The target is a bacterial HPt domain-containing protein.

Target sequence: MAIYYSLENLREIAEGDEDFLKELANAFLEEIPIDLGSITEAIHNDNRELAYQFAHKMKPNIEMFGIDGLKEITIIEEWSKTSKNKATVLPNLENVLVTLNHVFDELREDFQL

Starting nanobody (VHH) sequence: DVQLVESGGGLVQPGGSLRLSCAASGFTFSDYSTGWFRQAPGKEREFIGAILFGISATYYAISERGRFTISRDNSKNTLYLQMNSLRPEDTAVYYCAAYSLPYSSLRIPSRYDYWGQGTLVTVSS

Predicted starting complex, target first:
């Protein structure tokens, strides 16, 4: 049983198609680490438009995989629309980084990827 | 208001190819999971495949491998279905659809929020 993600939402979508669940997990592992790197770079470079775009893109996947990080990514998304210093969201970014790296490890193990 | 408009249907010979388009207005395709269905005469609406919002995963239902490809051009707000090696049993009305909820089943037509009017594809010699 995974600690950092849940298949509950994905199984509802897939309706028992285990091959599709593996394809979703594989797609997550191929794309989300890149997005995570991109949002990290955007935040550090104070690129608000890119930070918003990547936070917005990542939100539905965080929710769909039942990952505890929706609040954190939403805070980053909202921050990108303000003039607040990037330091105010660095803890939120770190939380997302730690959580998603755990998810990557669990998905690789659980789906043999 | 929200509209989906399919185009590109028509008569094609067996073994031929068609590319269907679905143009969206009133919303942005890239913010939704979007896909294709078809309905052959006397049959129920059949799921073909969909592109999920947020990841580039394209899920295909039971179909001939390598025959159908779904793609999306976000700059044109358009979803595509490339169909190759067409057979008479591919004759159907083809629909594009979109849904906003990540928890909805991709295969169930009633879960989709928006539908196009359909475009007829006839495969016959």
């Amino acid at each position: 049983m995974a600690i950092y993600y849940s298949l509950e939402n994905l199984r509802e979508i897939a309706e028992g198609d285990e091959d599709f669940l593996k394809e979703l997990a594989n797609a997550f592992l191929e794309e989300i680490p890149i997005d995570l790197g991109s949002i990290t770079e955007a935040i550090h470079n104070d690129n608000r438009e890119l930070a918003y775009q990547f936070a917005h893109k990542m939100k539905p996947n965080i929710e769909m995989f039942g990952i505890d990080g929706l609040k954190e990514i939403t805070i980053i998304e909202e921050w990108s629309k303000t003039s607040k210093n990037k330091a105010t969201v660095l803890p939120n970014l770190e939380n997302v980084l730690v959580t998603l790296n755990h998810v990557f490890d669990e998905l690789r193990e659980d789906f043999q990827l | 208001d929200v509209q989906l408009v399919e185009s590109g249907g028509g008569l094609v010979q067996p073994g031929g190819s068609l590319r269907l388009s679905c143009a969206a207005s009133g919303f942005t395709f890239s913010d939704y999971s979007t896909g294709w269905f078809r309905q052959a005469p006397g049959k129920e609406r059949e799921f073909i495949g969909a592109i999920l919002f947020g990841i580039s995963a394209t899920y295909y239902a039971i179909s001939e491998r390598g025959r159908f490809t779904i793609s999306r051009d976000n700059s044109k707000n358009t979803l595509y279905l490339q169909m190759n090696s067409l057979r008479p049993e591919d004759t159907a009305v083809y629909y594009c659809a979109a849904y906003s909820l990540p928890y909805s089943s991709l295969r169930i037509p009633s879960r989709y929020d928006y539908w196009g009017q359909g475009t007829l594809v006839t495969v016959s010699s």

All structures and effects on binding described here are computed by a model, not measured.

The first candidate, p.Gly54Ile + p.Ser105Asp, alters CDR2 and CDR3 of the nanobody and is disfavored by the calculation. The model places neither it nor the starting design reliably on the target, so contacts cannot explain the difference. The starting design remains the parent sequence, the best design so far, on which each new candidate is built.

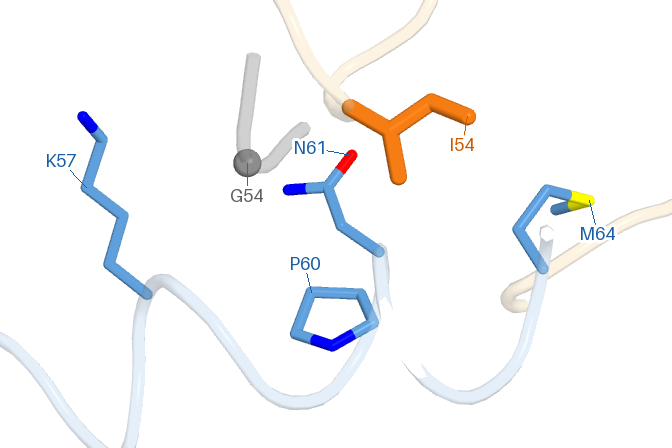
The p.Gly54Ile site near target Lys57, Pro60, Asn61 and Met64, with the old residue in gray, the new side chain in orange and target residues in blue. Here and below, any dashes link polar atoms that lie close in one sampled model; some don't hold up in repeat predictions, and the text doesn't count them.

The CDR2 substitution p.Leu52Phe is predicted to be neutral. Exchanging an aliphatic side chain for an aromatic one leaves the binding mode undefined, and the change is not retained.

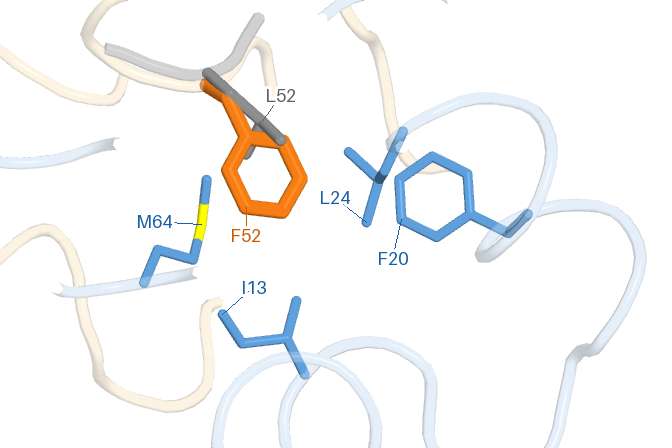
The p.Leu52Phe substitution with target Ile13, Phe20, Leu24 and Met64.

With p.Ile55Gln + p.Ser56His, the modelled interaction gets weaker. The pair removes a hydrophobic side chain from CDR2 and enlarges its neighbor, but without a dependable pose neither change can be tied to a contact.

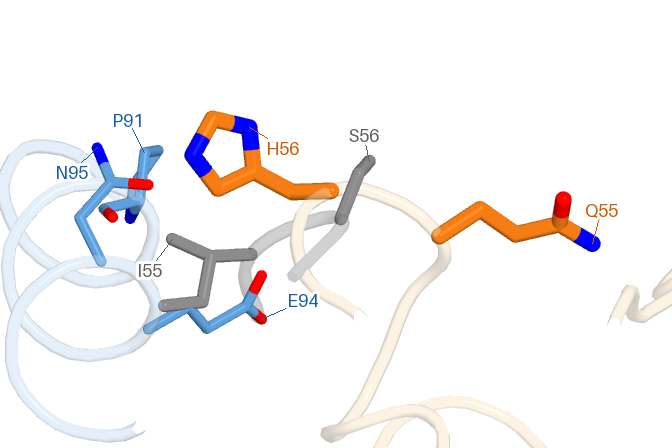
The p.Ile55Gln + p.Ser56His candidate near target Pro91, Glu94 and Asn95, with the parent superimposed on its pose.

In CDR3, p.Tyr103Leu makes essentially no difference to the prediction. The nanobody's placement is uncertain with or without the phenolic ring, and the parent sequence keeps Tyr103.

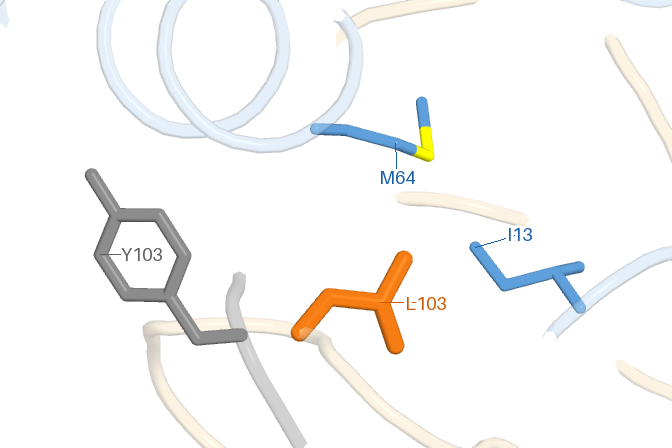
The p.Tyr103Leu candidate near target Ile13 and Met64, with the parent superimposed on its pose.

The p.Ile55Tyr candidate is less likely to bind, by the model. A larger, aromatic side chain at this CDR2 position yields no settled complex, so the structural cause is unknown.

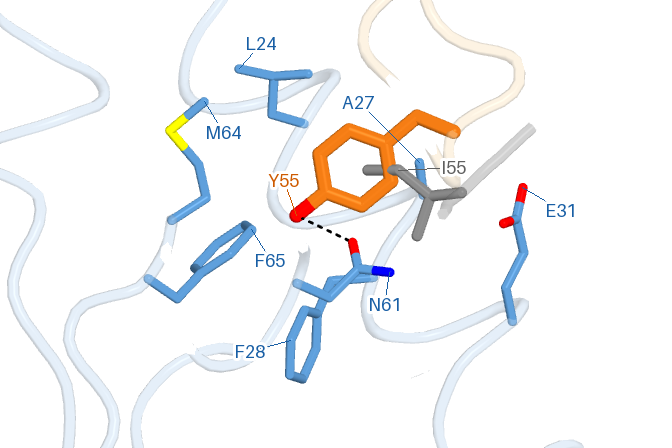
The p.Ile55Tyr substitution among target residues including Leu24, Ala27, Phe28 and Glu31.

The CDR2 substitution p.Ala57Leu is strongly favored by the calculation. The nanobody now adopts a well-defined pose, with its Leu57 lying against Phe20, Glu23, Leu24 and Ala27 on a target helix. Leucine probably reaches across this largely hydrophobic patch and buries surface that the methyl group of alanine cannot cover. This candidate becomes the parent sequence.

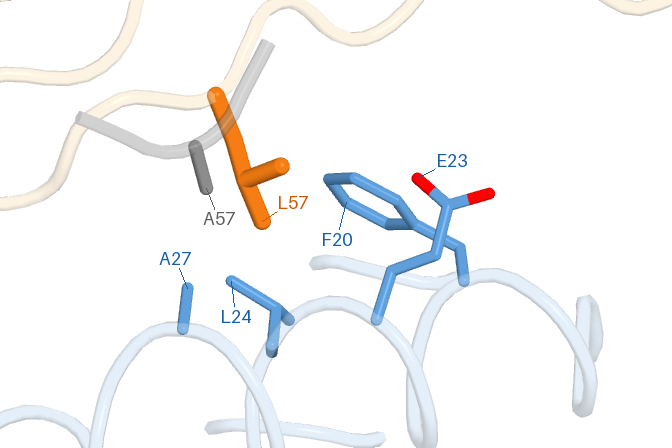
The p.Ala57Leu substitution with target Phe20, Glu23, Leu24 and Ala27.

Combining CDR2 and CDR3 changes, p.Phe53Pro + p.Ser104Gly is predicted to be beneficial. Binder Phe53 contacts target His56 and Pro60, whereas Pro53 keeps only Pro60, and binder Asp31 in CDR1 now rests against His56 and hydrogen-bonds to it. Where binder Ser104 only grazes target Glu12, Gly104 forms a backbone hydrogen bond, and the adjacent Tyr103 gains contact with target Asn9. The smaller residues may let the loops settle closer, although their contributions cannot be separated. Both are carried forward.

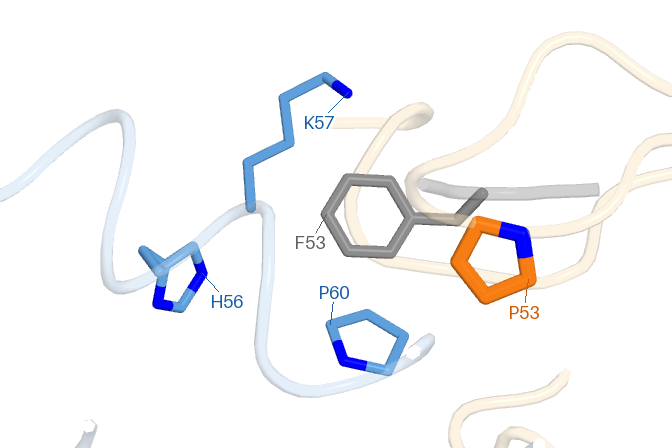
The p.Phe53Pro substitution with target His56, Lys57 and Pro60.

The p.Tyr103Gln substitution is predicted to be tolerated, with no gain. Binder Tyr103 lies against target Asn9, while glutamine only brushes Asn9 and Ile13, suggesting that the ring's packing contributes little. The parent sequence is unchanged.

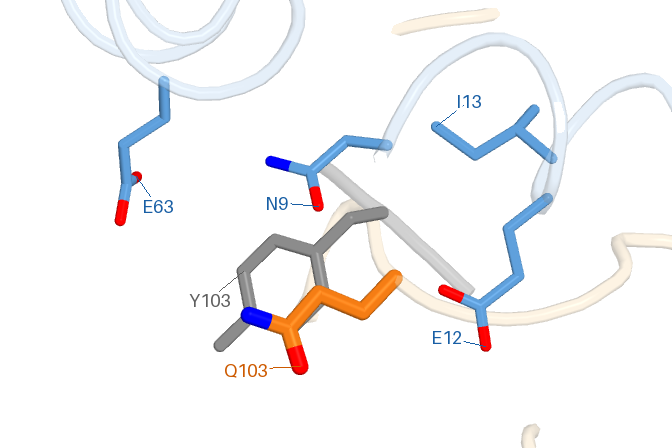
The p.Tyr103Gln substitution with target Asn9, Glu12, Ile13 and Glu63.

For p.Leu52Phe + p.Leu57Tyr, the modelled interaction gets weaker. Binder Phe52 extends from target Leu24 to Ile13, Phe20 and Met64, and Tyr57 keeps the leucine's partners while adding a hydrogen bond to target Glu23. The intervening loop rearranges, however: binder Ile55 trades target Ala27 and Phe28 for Leu24 and Glu31, and the backbone hydrogen bond to target Asn61 moves from binder Gly54 to Pro53. The rings may crowd CDR2 despite their added contacts, and neither is kept.

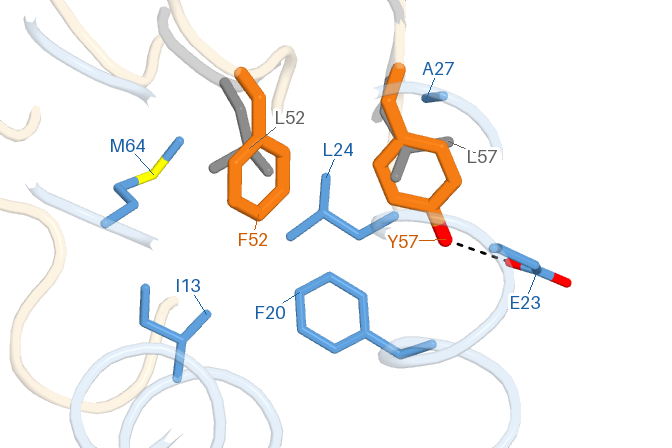
The p.Leu52Phe + p.Leu57Tyr substitutions with target Ile13, Phe20, Glu23, Leu24, Ala27 and Met64.

The calculation is indifferent to p.Ser105Val in CDR3. The serine's hydrogen bond to target Glu15 gives way to packing against the same residue, and binder Leu52 gains contact with target Ile13. These changes may offset one another, and Ser105 stays.

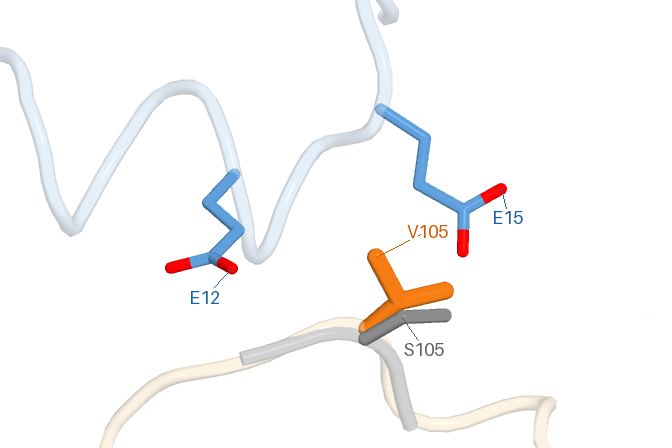
The p.Ser105Val substitution with target Glu12 and Glu15.

The pair p.Pro53Met + p.Tyr103Trp is predicted to be neutral. Methionine meets target Pro60 as proline does, and tryptophan reaches target Glu63 as well as Asn9. Against this, binder Asp31 loses its packing with target His56, and hydrogen bonds from binder Gly54 to target Lys57 and from binder Ser56 to target Glu31 disappear. The extra bulk apparently brings no net benefit and is not adopted.

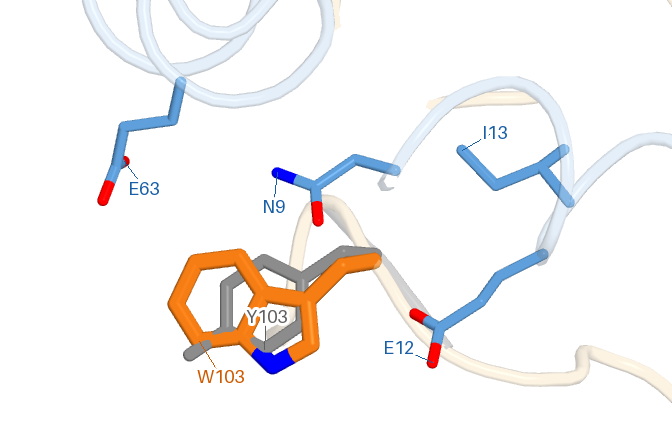
The p.Tyr103Trp substitution with target Asn9, Glu12, Ile13 and Glu63.

In CDR2, p.Ile55Lys + p.Leu57His is predicted to be severely damaging. In the parent sequence, Ile55 covers target Ala27 and Phe28, and Leu57 covers target Phe20, Glu23 and Leu24; the candidate can no longer be placed reliably. Charged or polar groups are probably costly to bury against this mostly nonpolar surface, though each substitution's share of the loss is unresolved.

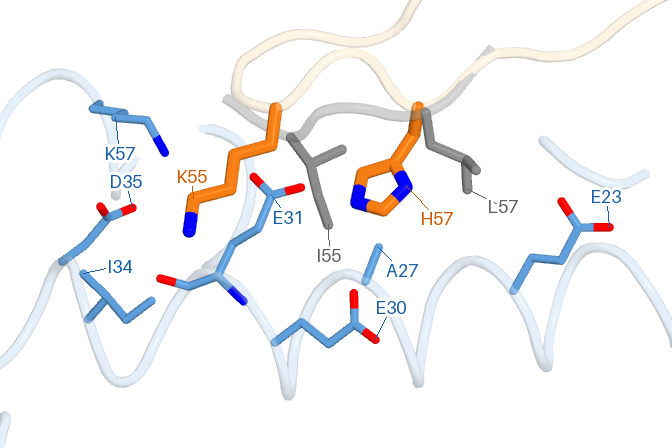
The p.Ile55Lys + p.Leu57His candidate superimposed on the parent's pose, near target residues including Glu23, Ala27 and Glu31.

The p.Leu57Thr candidate is disfavored by the calculation. Binder Thr57 still touches target Phe20 and Leu24 but no longer Glu23. Binder Ile55 leaves target Phe28 and picks up Glu31, while binder Leu52 gains target Ile13 and Met64. The shorter, more polar threonine seems to fill the patch less well than leucine, which is retained.

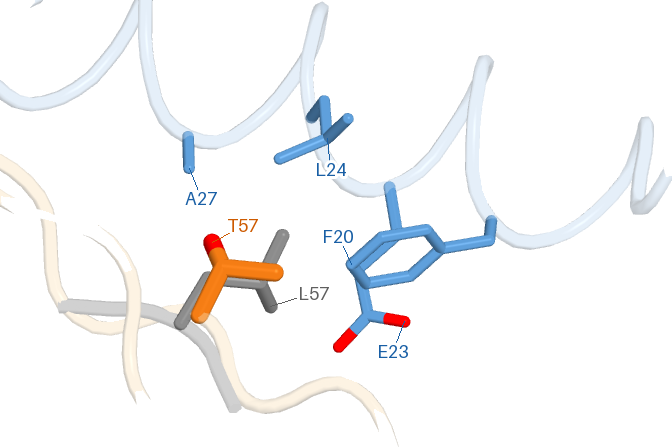
The p.Leu57Thr substitution with target Phe20, Glu23, Leu24 and Ala27.

With p.Tyr103Leu + p.Arg111Leu in CDR3, the modelled interaction stays about the same. Binder Leu103 preserves the contact with target Asn9, and position 111 has no consistent partner as either residue. Binder Tyr59 gains target Asp17, while binder Pro102 leaves target Pro60 and the backbone bond from binder Gly104 to target Glu12 is lost. Neither substitution is carried forward.

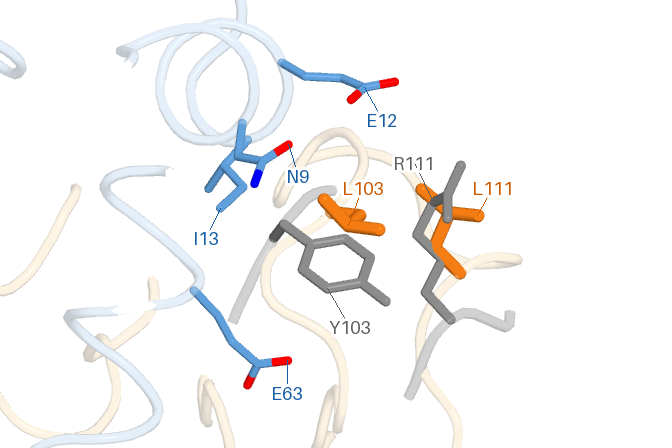
The p.Tyr103Leu + p.Arg111Leu substitutions with target Asn9, Glu12, Ile13 and Glu63.

The CDR3 substitution p.Arg107Met is predicted to be advantageous. Binder Arg107 forms a salt bridge with target Glu15; methionine gives this up but packs against both Glu15 and Ala14. Binder Tyr59 also gains contact with target Ala14 and a hydrogen bond to target Asp17, and binder Ile55 reaches target Leu24. Surface salt bridges compete with water and often contribute little, so closer nonpolar packing may be worth more here. Met107 enters the parent sequence.

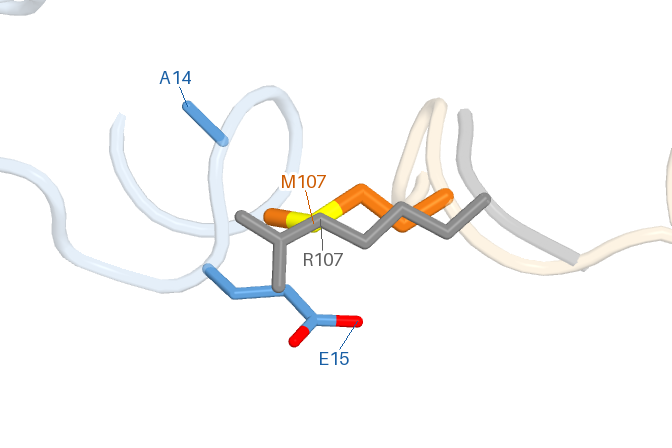
The p.Arg107Met substitution with target Ala14 and Glu15.

At the neighboring position, p.Ile108Arg is predicted to be neutral. Both side chains make only glancing contact with target Glu15, so the added positive charge yields no salt bridge. Binder Ile55 loses target Leu24 without evident cost, and Ile108 is kept.

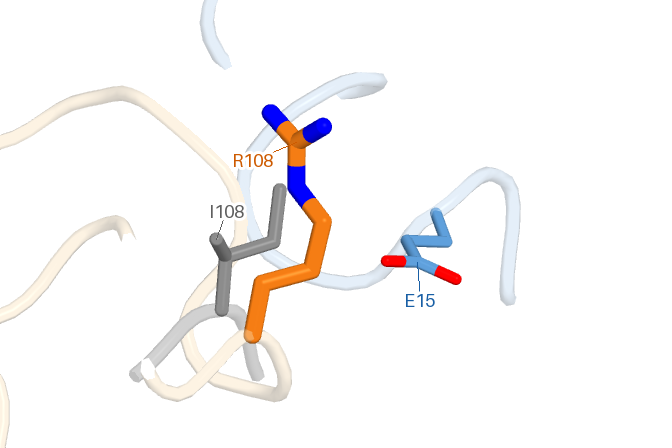
The p.Ile108Arg substitution with target Glu15.

By the model, p.Gly104Tyr makes the nanobody less likely to bind. The glycine's backbone hydrogen bond to target Glu12 is lost, and the ring only skims target Glu12 and Ile13. Contact with target Glu63 passes from binder Pro102 to Tyr103. A bulky residue may distort this stretch of CDR3 while offering little packing in return, and Gly104 remains.

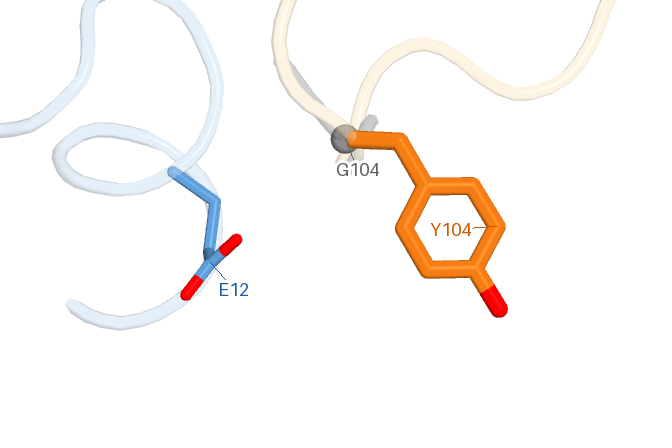
The p.Gly104Tyr substitution with target Glu12.

The p.Leu57Gln substitution is predicted to be highly deleterious. Without the leucine against target Phe20, Glu23 and Leu24, the model finds no dependable binding mode. Glutamine is similar in size but ends in a polar amide, which suggests that this position needs hydrophobic character as well as reach.

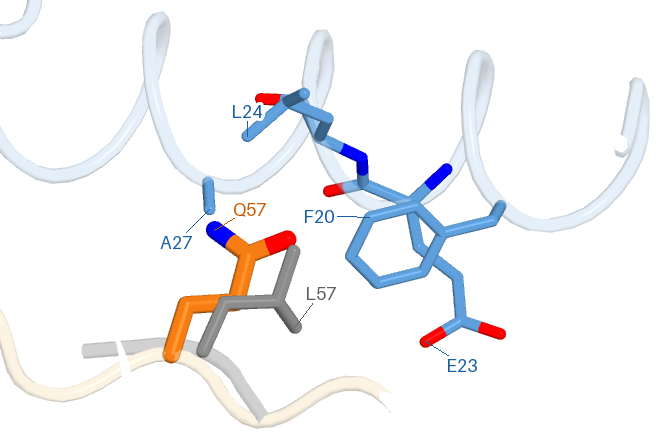
The p.Leu57Gln candidate superimposed on the parent's pose, with target Phe20, Glu23, Leu24 and Ala27.

With p.Tyr99Lys + p.Tyr103Gln in CDR3, the modelled interaction gets stronger. Binder residue 103 shifts from target Asn9 to Glu63, while residue 99 makes no persistent target contact before or after. Binder Pro53 gains a backbone hydrogen bond to target Asn61, and binder Gly104 loses its bond to target Glu12. Because p.Tyr103Gln alone is neutral in an earlier parent sequence, Lys99 may contribute indirectly, through loop shape or attraction to the acidic target, but the contacts do not establish this. Both substitutions are retained.

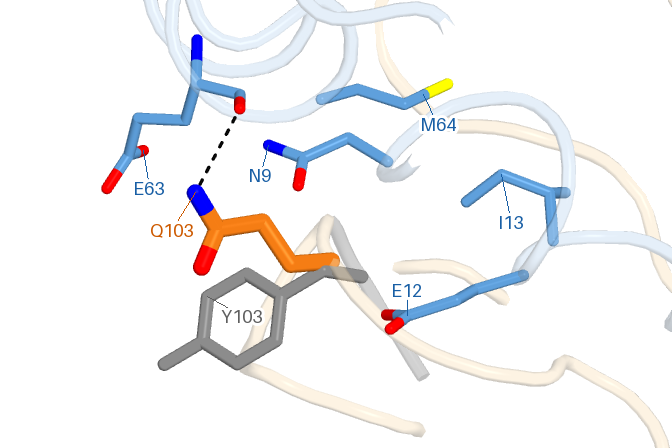
The p.Tyr103Gln substitution with target Asn9, Glu12, Ile13, Glu63 and Met64.

This candidate is the best overall and differs from the start by p.Phe53Pro + p.Ala57Leu + p.Tyr99Lys + p.Tyr103Gln + p.Ser104Gly + p.Arg107Met. Its interface is predicted with confidence, and by the model it is far more likely to bind than the starting design.

Final nanobody sequence: DVQLVESGGGLVQPGGSLRLSCAASGFTFSDYSTGWFRQAPGKEREFIGAILPGISLTYYAISERGRFTISRDNSKNTLYLQMNSLRPEDTAVYYCAAKSLPQGSLMIPSRYDYWGQGTLVTVSS

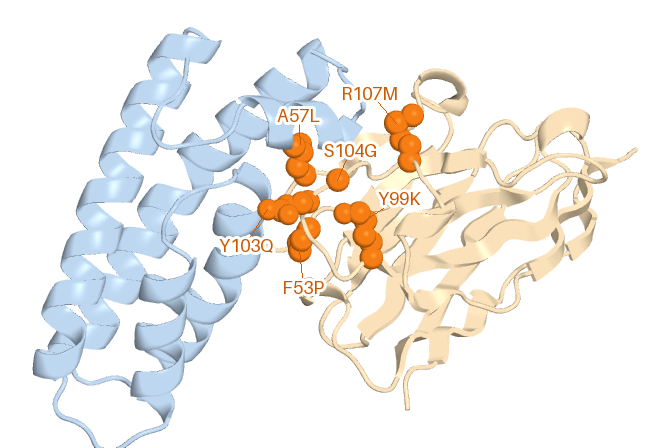
The whole final complex, with the target in pale blue, the binder in pale orange and side chains that differ from the start as orange spheres.

The predictions favor a binder whose CDR2 covers the target's hydrophobic helical surface with moderately sized nonpolar side chains. The clearest preference is for binder Leu57, set against target Phe20, Glu23 and Leu24; alanine, threonine and glutamine all fare worse there. Beside it, binder Ile55 meets target Ala27, Phe28 and Asn61, binder Leu52 meets target Phe20 and Met64, and binder Pro53 meets target Pro60 and Met64. Polar contacts surround this core. The binder backbone at Pro53 and Gly54 bonds to target Asn61, with Gly54 also reaching target Lys57. Binder Ser56 bonds to target Glu31 and binder Asp31 to target His56, while target Asp17 takes a hydrogen bond from binder Tyr59 and a salt bridge from framework Arg65.

In CDR3, binder Pro102 rests on target Pro60, Glu63 and Met64, and the backbone of binder Ser105 and Leu106 pairs with that of target Glu12 and Ile13. Here the predictions favor glycine over tyrosine at position 104, and methionine over arginine at position 107, next to target Ala14 and Glu15. Lys99 and Gln103 are favored as a pair, and binder positions 103, 105, 108 and 111 otherwise accept some variation without gain. The calculations argue against polar or charged replacements for binder Ile55 and Leu57, aromatic rings at positions 52 and 57 together, and a bulky ring at position 104. They also show that an extra contact or a complementary charge does not by itself improve predicted binding.